A protein surface that mixes carboxylates with tryptophans sets a binder two tasks at once: it must accommodate negative charge and cover broad aromatic rings without stranding polar groups between them. The site considered here, on a prenyltransferase from Pseudonocardiaceae, is such a surface, built mostly from loops with a few strand residues. Every structure and outcome below was computed, and no binding was measured.

Target sequence: MKATAATIAAVQWRDGGIPWEPGGHLDPWNHLEAAMGLDVAGLGSEAEAAYEWLLRNQRPDGSWAARYRDGRVDLSTMDTNFTAYVAVGTRHHFLRTGDHAWLDRMWPVVDKAVDAVLRRQQPSGAISWRDGPEVRLVAGCASIHHALTQALAIASVRGLDRPQWRVAAHRLRTALLGEPGLFAAKPHAMDWYYPVLGSVVTGADAAERLAAGWDRFVEPGLGVRCVHHEPWATGGETAELALTLATRGDRARATELLACLARLRHDDGSYWTGYQFADEEFWPDERTTWTSGAVLLATAALDGDPATCDVFGEHRV

Starting sequence of the 67-residue minibinder: MDEARVEKELDKKAKEVRKLKKLDPDSEEYKKTAEKLRRHARIVLANAYDFSEELVEKAYEIYQEVK

Computed backbone of the complex, before any changes:
């Protein structure tokens, strides 16, 4: 865990931003997943710097740009999942620290971010992927549902009620479960497991969903195929599925998936994005901080870390 | 996957494949390298939402060239 977290800290910008890799871009989602990874590995000061970055860079409408490079906006579009994910990270850091003063500083950030996301909720209950094209994504919306569960938990800690957030979460879940035609059809593992991770599909239905897609997406001994028809096992998706299973009590499968990540581990502690197993090579030539963050979170969940098990466990709205 | 990195890798591999083809289009080195390029391009095409139209078009042209 410490070597892996050190690779994240090594690329963190002086202002706290966490790019995908050295010299790479930052998106808010990678940034947050990496920040939580820093926290569970005991690099709490570096994690707080990452949350400070979000506070300082939040736009007046409550959002962040979809991509930053070299400390500047590279793609100014608003991505709803990237914006919503701040609630997940904020709840996670709060549960680890118990720091109510810090939570009070972050509350306006979370409040404005959630409101920005919900302004993009359609009459159907689905939420647009980004400003611009009219696209709705299963994984993105499931992740937004997860973020809403965490934002509601933050509001509750602060003695606040947000019934409009609860209604929005219910509408989003209803659309995801009942109207699959609203969403882009994608061959990606995240569209399969994120509805479980994000508590859209719960209980026995969650176990059934994971079982139904298992042979399609999980390659024995190698991990999760990011795209079901490609011979490409990826570290981030493998670790996130392990996190999903560990937090729901399937330790055996979570442990097996984490064991697959050994092939992807570089000697410095970072993880390759993927292994092209038909070619027996790593591809692309990249080791992202969100992949390391996902590995750290999955490991922490198996070790019984209370904050990680709570945040990424099943939540009802 | 970072778009700038993926584009750089596609360009580099495509250049390598073209050189190998001119030297010996029947070589095993050419055939293996071309097959890897096709897989890389195909994954970019599967992830079209994550990339610019320009990169997606480039991946399609590369895939068709070495198909």
């Amino acid at each position: 865990m410490k070597a892996t977290a050190a690779t994240i800290a090594a690329v963190q910008w002086r202002d706290g931003g966490i790019p995908w890799e050295p010299g790479g871009h930052l998106d808010p989602w990678n940034h947050l997943e990496a920040a939580m990874g820093l926290d569970v590995a005991g690099l709490g000061s570096e994690a707080e710097a990452a949350y400070e970055w979000l506070l300082r860079n939040q736009r007046p409408d409550g959002s962040w740009a979809a991509r930053y490079r070299d400390g500047r906006v590279d793609l100014s579009t608003m991505d709803t999942n990237f914006t919503a994910y701040v609630a997940v990270g904020t709840r996670h850091h709060f549960l680890r620290t118990g720091d109510h003063a810090w939570l009070d500083r972050m509350w306006p950030v979370v409040d404005k971010a959630v409101d920005a996301v919900l302004r993009r909720q359609q009459p159907s209950g689905a939420i647009s992927w980004r400003d611009g094209p009219e696209v709705r994504l299963v994984a993105g919306c499931a992740s937004i549902h997860h973020a809403l569960t965490q934002a509601l938990a933050i509001a509750s800690v602060r003695g606040l009620d947000r019934p409009q957030w609860r209604v929005a979460a219910h509408r989003l879940r209803t659309a995801l479960l009942g109207e699959p035609g609203l969403f882009a059809a994608k061959p990606h593992a995240m569209d399969w497991y994120y509805p479980v991770l994000g508590s859209v599909v719960t209980g026995a239905d969650a176990a059934e969903r994971l079982a139904a897609g298992w042979d399609r997406f999980v390659e024995p001994g190698l991990g999760v195929r990011c795209v079901h028809h490609e011979p490409w096992a990826t570290g981030g998706e493998t670790a996130e599925l392990a996190l999903t299973l560990a937090t729901r009590g399937d330790r055996a499968r979570a442990t097996e998936l984490l064991a697959c990540l050994a092939r992807l581990r570089h000697d410095d502690g970072s993880y390759w994005t993927g292994y092209q197993f038909a070619d027996e090579e790593f591809w692309p030539d990249e080791r992202t901080t969100w992949t390391s963050g996902a590995v750290l979170l999955a490991t922490a969940a198996l070790d019984g870390d209370p904050a990680t098990c709570d945040v990424f466990g099943e939540h009802r709205v | 996957m970072d778009e700038a990195r993926v584009e750089k890798e596609l360009d580099k591999k495509a250049k390598e494949v073209r050189k190998l083809k001119k030297l010996d289009p029947d070589s095993e080195e050419y055939k293996k390298t071309a097959e890897k390029l096709r897989r890389h391009a195909r994954i970019v095409l599967a992830n079209a939402y994550d990339f610019s139209e320009e990169l997606v078009e480039k991946a399609y042209e590369i895939y068709q060239e070495v198909k």

In the starting model, the binder's N-terminal loop and first helix lay against target residues W283 to E286. Its second helix ran from the target's D279 and E281, past E230 and W232, to H188 and W129. Each variant was made from, and compared with, the best design up to that point, called the incumbent.

The substitution E9S was computed to be highly favorable. In the binder's first helix, E9 had hydrogen-bonded to the target's W283 and the backbone of D285 and packed against P284 and D285, but it had also placed its carboxylate near that of D285. Serine kept only the hydrogen bond to W283, while binder R5 gained packing against target E21. Relief of charge repulsion probably outweighed the lost contacts. The E9S variant became the incumbent.

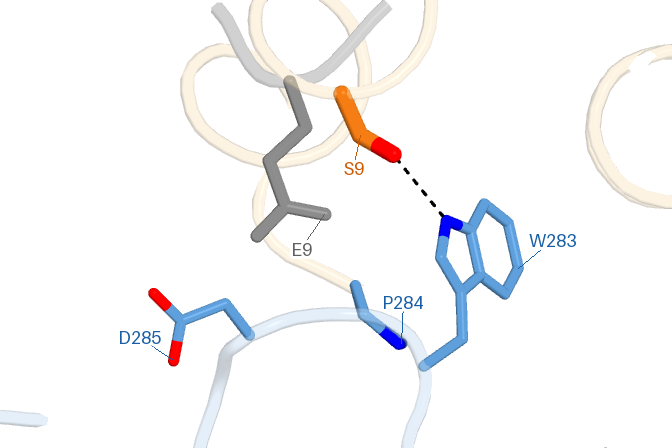
E9S beside target W283, P284 and D285, with the old side chain in gray, the new one in orange and target residues in blue. Here and below, any dashes link polar atoms that lie close in one sampled model; some don't hold up in repeat predictions, and the text doesn't count them.

With D2Q+R39Q+A46L, predicted binding was much weaker, and no reliable pose emerged. In the incumbent, binder D2 hydrogen-bonded to target H25 and, through a backbone interaction, to E286, although it sat near the like-charged E21. On the second helix, R39 formed a salt bridge with target D279, and A46 rested on target V227. Losing the bridge or enlarging the alanine could each have been costly, but the effects could not be separated.

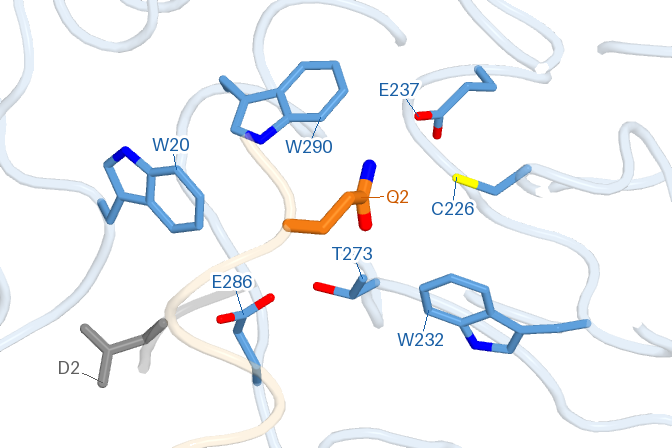
D2Q, with the variant superimposed on the earlier pose, among target residues including W20, W232 and E286.

A46M alone was predicted to be strongly deleterious. Methionine preserved the alanine's contact with target V227 and reached H229 as well. The contacts did not account for the result, although a long side chain may fit poorly where the helix passes close to this target loop.

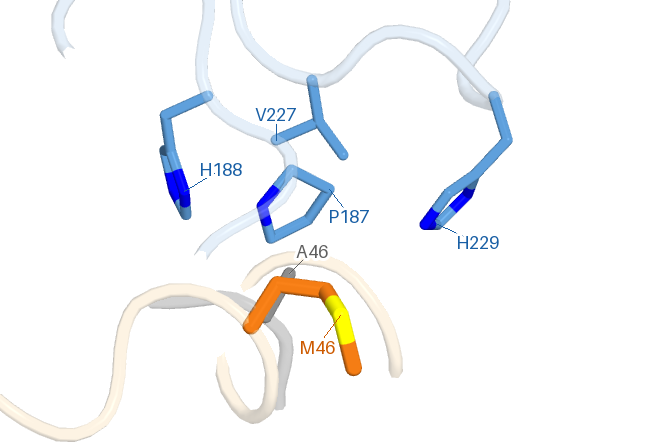
A46M with target P187, H188, V227 and H229.

The modelled interface deteriorated sharply under D2P+R42K, to the point that the binder could not be placed with confidence. Proline cannot reproduce the side-chain hydrogen bonding of binder D2, and it constrains the backbone. Lysine retains the charge of binder R42, which packed against target E230 and formed a salt bridge with it, but is shorter and lacks the guanidinium group. Either change might have been responsible.

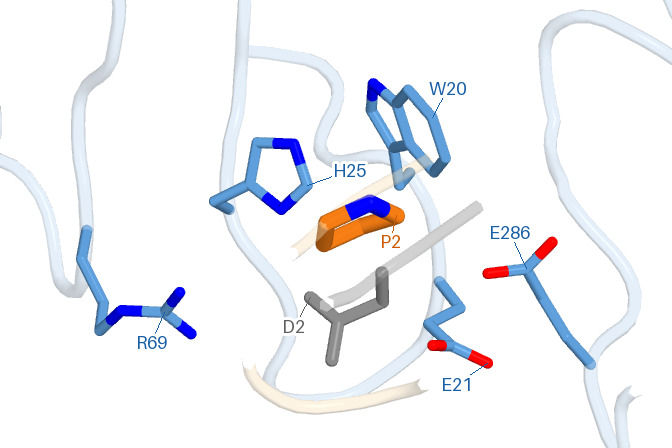
D2P, with the variant overlaid on the earlier pose, near target W20, E21, H25, R69 and E286.

A46Y was computed to be very unfavorable. Tyrosine packed against target P187, V227, H229 and E230 and hydrogen-bonded to H229, while binder R42 lost its packing on E230. Two chemically different enlargements of A46 had now each added contacts and fared much worse, suggesting that this position had little room to spare.

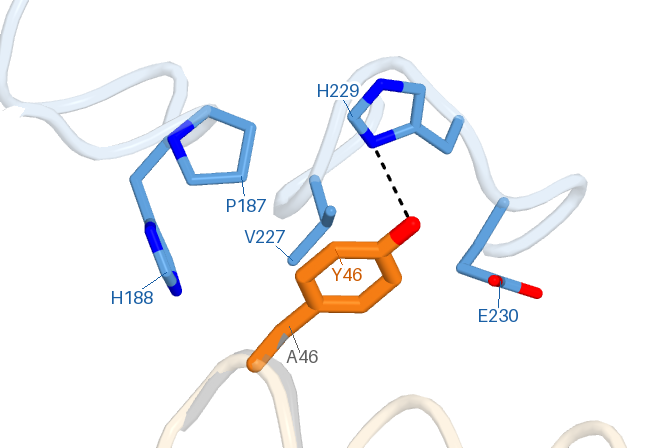
A46Y with target P187, H188, V227, H229 and E230.

For M1F+R39W+R42K, predicted binding was far weaker, and the model gave no dependable arrangement of the chains. The binder's flexible M1 had fitted against target W232, W283 and P284, where a rigid ring might not follow the same path. The variant also removed the charge facing target D279 and altered the one facing E230, so no single cause could be assigned.

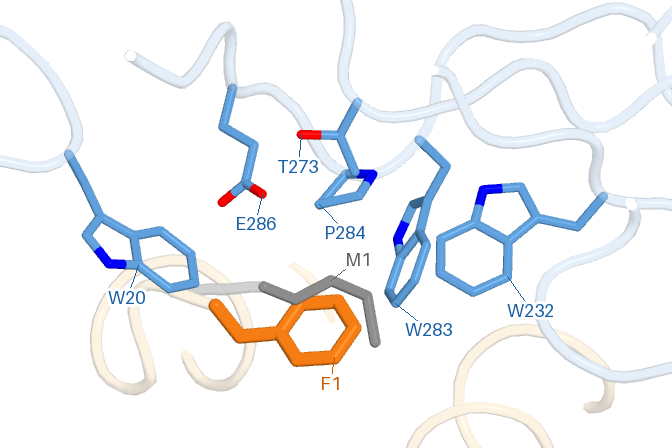
M1F among target residues including W232, W283 and P284.

The combination D2Q+K36E+I43T was predicted to be highly deleterious and likewise lacked a trustworthy pose. Besides changing the N-terminal loop, it put a carboxylate where binder K36 had formed a salt bridge with target E281. It also replaced binder I43, which packed against target E230, W232 and W283, with a smaller, more polar residue. Repulsion and poorer coverage of the tryptophans were both plausible explanations.

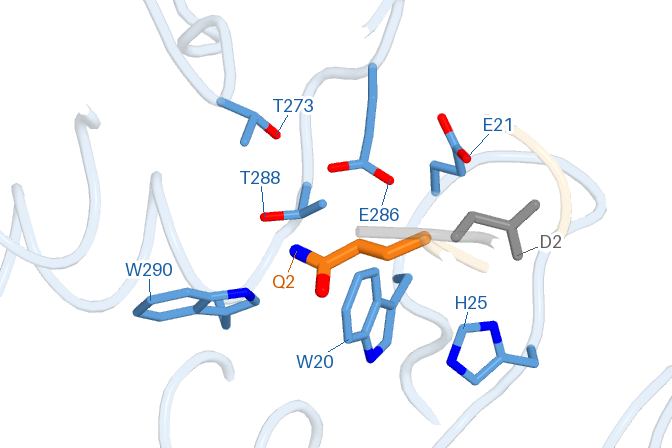
D2Q, with the variant placed on the earlier pose, near target residues including W20, E21, H25 and E286.

D2S+K36E+R42E made the modelled interface deteriorate severely, leaving the binder's position uncertain. The charge reversals on the second helix would have turned salt bridges with target E281 and E230 into encounters between like charges. That offered a reasonable explanation, but left the effect of serine at binder position 2 unknown.

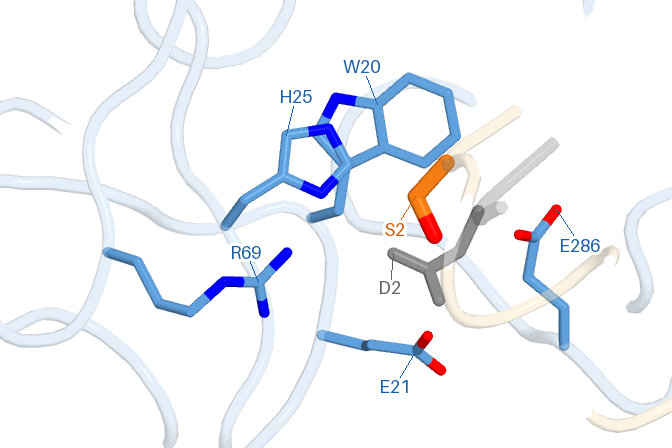
D2S, with the variant superimposed on the earlier pose, beside target W20, E21, H25, R69 and E286.

Predicted binding was weaker with K36R+Y49L. Arginine still packed against target D279 but did not reproduce the lysine's salt bridge with E281. Binder Y49, on the second helix, had touched target W129, V135, A184 and K186, whereas leucine reached only W129. Binder V44 gained contact with target W283, and binder R5 lost its packing on E21. The missing bridge or the smaller contact patch may have contributed, and the incumbent remained E9S.

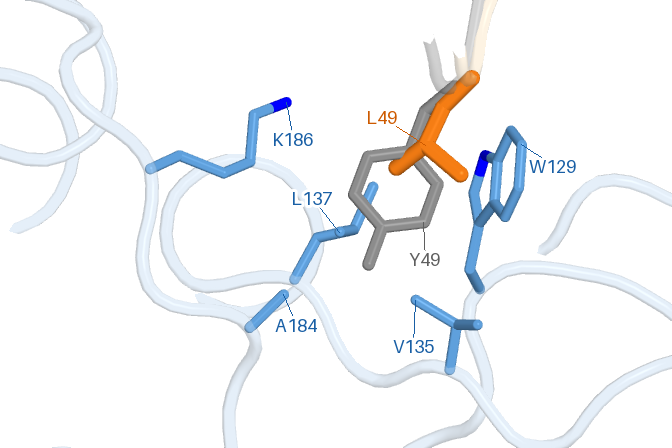
Y49L with target W129, V135, L137, A184 and K186.

D2S+K13F+H40F was predicted to be beneficial. Binder S2 gave up the hydrogen bond to target H25 but removed a negative charge near E21, packed against W20 and added a hydrogen bond to E286 alongside the backbone one. Binder F40 exchanged the histidine's hydrogen bonds to target E281 and W283 for packing against Q276, E281 and W283. F13 only grazed W283, where K13 had made no persistent target contact.

Nearby, binder S9 and V44 gained packing on target W283, and binder R39 on A278, although R5 lost its packing on E21. Less repulsion and fuller burial of the tryptophan could both have helped, but no substitution was tested alone. All three were carried forward.

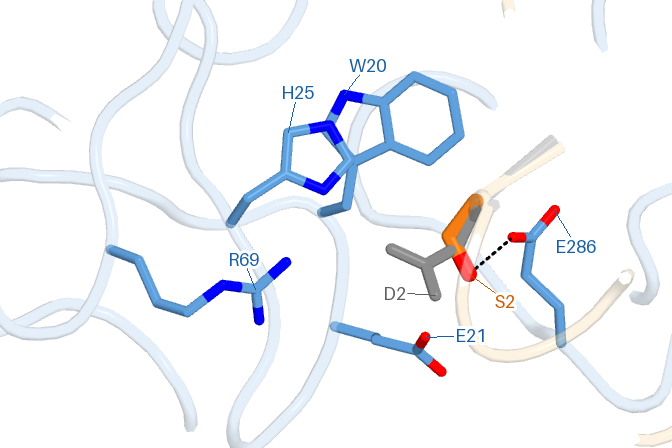
D2S with target W20, E21, H25, R69 and E286.

On this new incumbent, Y49L+E65A was computed to be favorable. Leucine again touched only target W129, giving up the tyrosine's contacts with V135 and K186. Binder position 65, in the third helix, had no lasting contact with the target as either glutamate or alanine. The contacts therefore did not explain the gain, although alanine's preference for helices may have played a part. Both substitutions were retained, so Y49L had now appeared in both a rejected and an accepted variant.

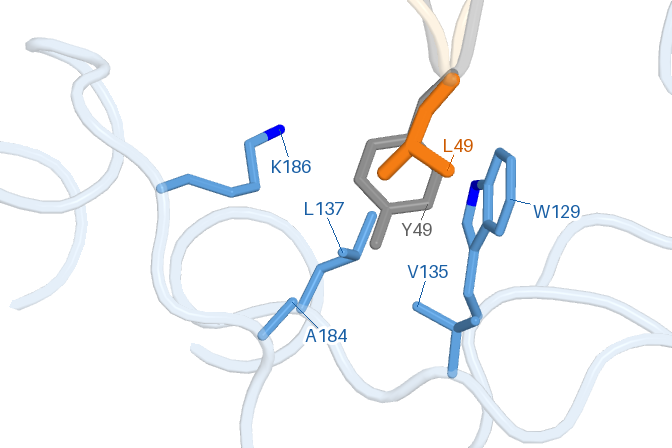
Y49L beside target W129, V135, L137, A184 and K186.

The modelled interface improved with R5K+K36R+N47H. Binder K5 kept the salt bridge to target E21 and the hydrogen bond to the backbone of D285, but packed against D285 in place of the arginine's salt bridge. In this background, binder R36 did maintain the bridge to target E281. Binder H47 preserved the asparagine's hydrogen bond to target H188 and added packing against H188 and W232, while binder A46 gained a backbone hydrogen bond to H188. A ring that both bonds and packs seemed well suited here, though its contribution was not isolated. This variant became the incumbent.

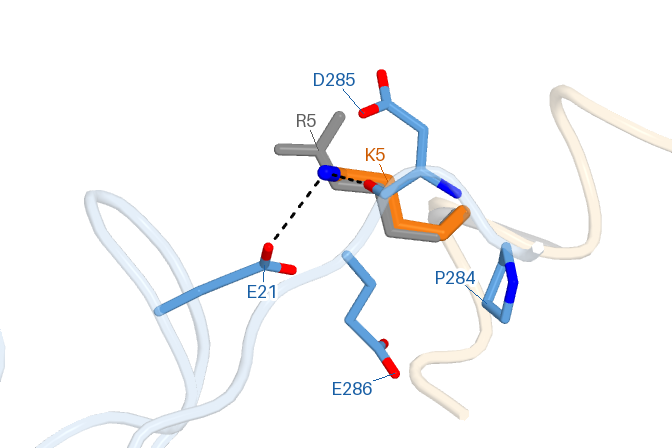
R5K with target E21, P284, D285 and E286.

F13W was predicted to be neutral. The larger ring packed against target W283, which phenylalanine had only brushed, but binder S9 lost its own packing on that residue. One contact apparently substituted for the other, and F13 was kept.

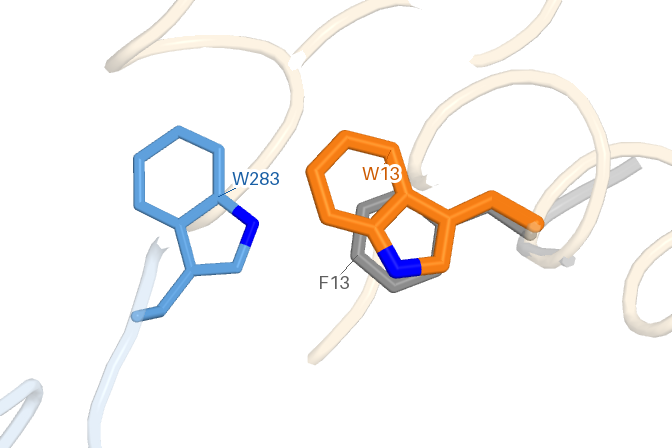
F13W next to target W283.

With F13Y+R42H+H47T, predicted binding was much weaker. Binder Y13 hydrogen-bonded to target W283, but H42 offered target E230 a hydrogen bond in place of a salt bridge, and T47 lost the histidine's bond to target H188 and its packing on W232. The backbone bond from binder A46 to H188 also disappeared, as did packing of binder S9 on W283 and binder R39 on P231. New packing of binder F40 on D279 and binder A46 on E230 evidently did not compensate. Loosening of the second helix's hold was a likely cause.

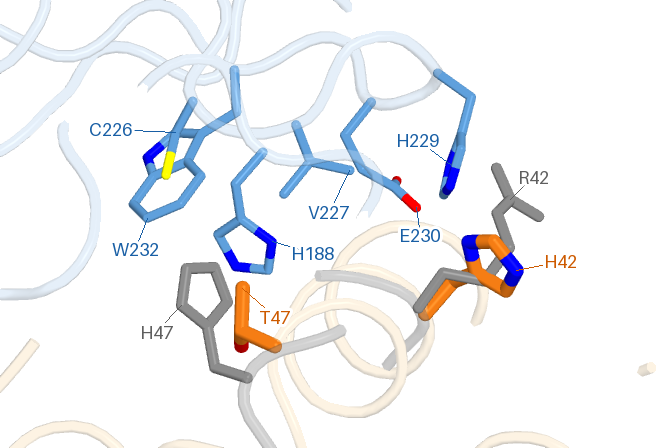
H47T and R42H with target H188, C226, V227, H229, E230 and W232.

M1Q+R39E+F40L was computed to be strongly unfavorable and yielded no credible pose. It made the binder residue beside target W232 and P284 more polar, set a carboxylate opposite target D279, and removed an aromatic ring from target W283. Any of these could have disrupted the complex.

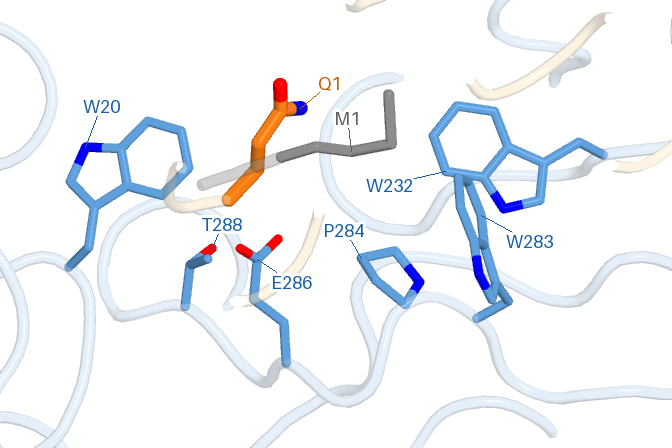
M1Q, with the variant overlaid on the earlier pose, among target residues including W232, W283 and P284.

The best design overall thus carried D2S+R5K+E9S+K13F+K36R+H40F+N47H+Y49L+E65A. Its interface was modelled with confidence, and its predicted binding was much stronger than that of the starting design.

Final sequence: MSEAKVEKSLDKFAKEVRKLKKLDPDSEEYKKTAERLRRFARIVLAHALDFSEELVEKAYEIYQAVK

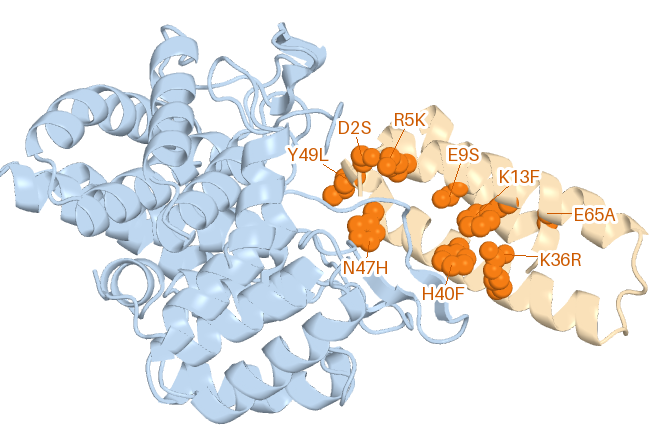
The final complex, with the target in pale blue, the binder in pale orange and side chains that differ from the start as orange spheres.

Taken together, the predictions favored positive charges facing the target's acidic residues: lysine or arginine at binder position 5 for E21 and at 36 for E281, and arginine at 39 for D279 and at 42 for E230. They favored nonpolar coverage of target W232 and W283 by binder M1, F40, I43 and V44, histidine at 47 against target H188, and leucine at 49 on target W129. Small, uncharged hydrogen-bonding residues suited binder positions 2 and 9, and a larger ring at 13 brought no gain.

Most of these preferences were inferred from combined substitutions. The firmest, from single changes, were for serine over glutamate at position 9 and for alanine over bulky residues at 46. The modelled site favored a binder that kept carboxylates away from its acidic loops and strands and did not crowd target V227 for the sake of extra contacts.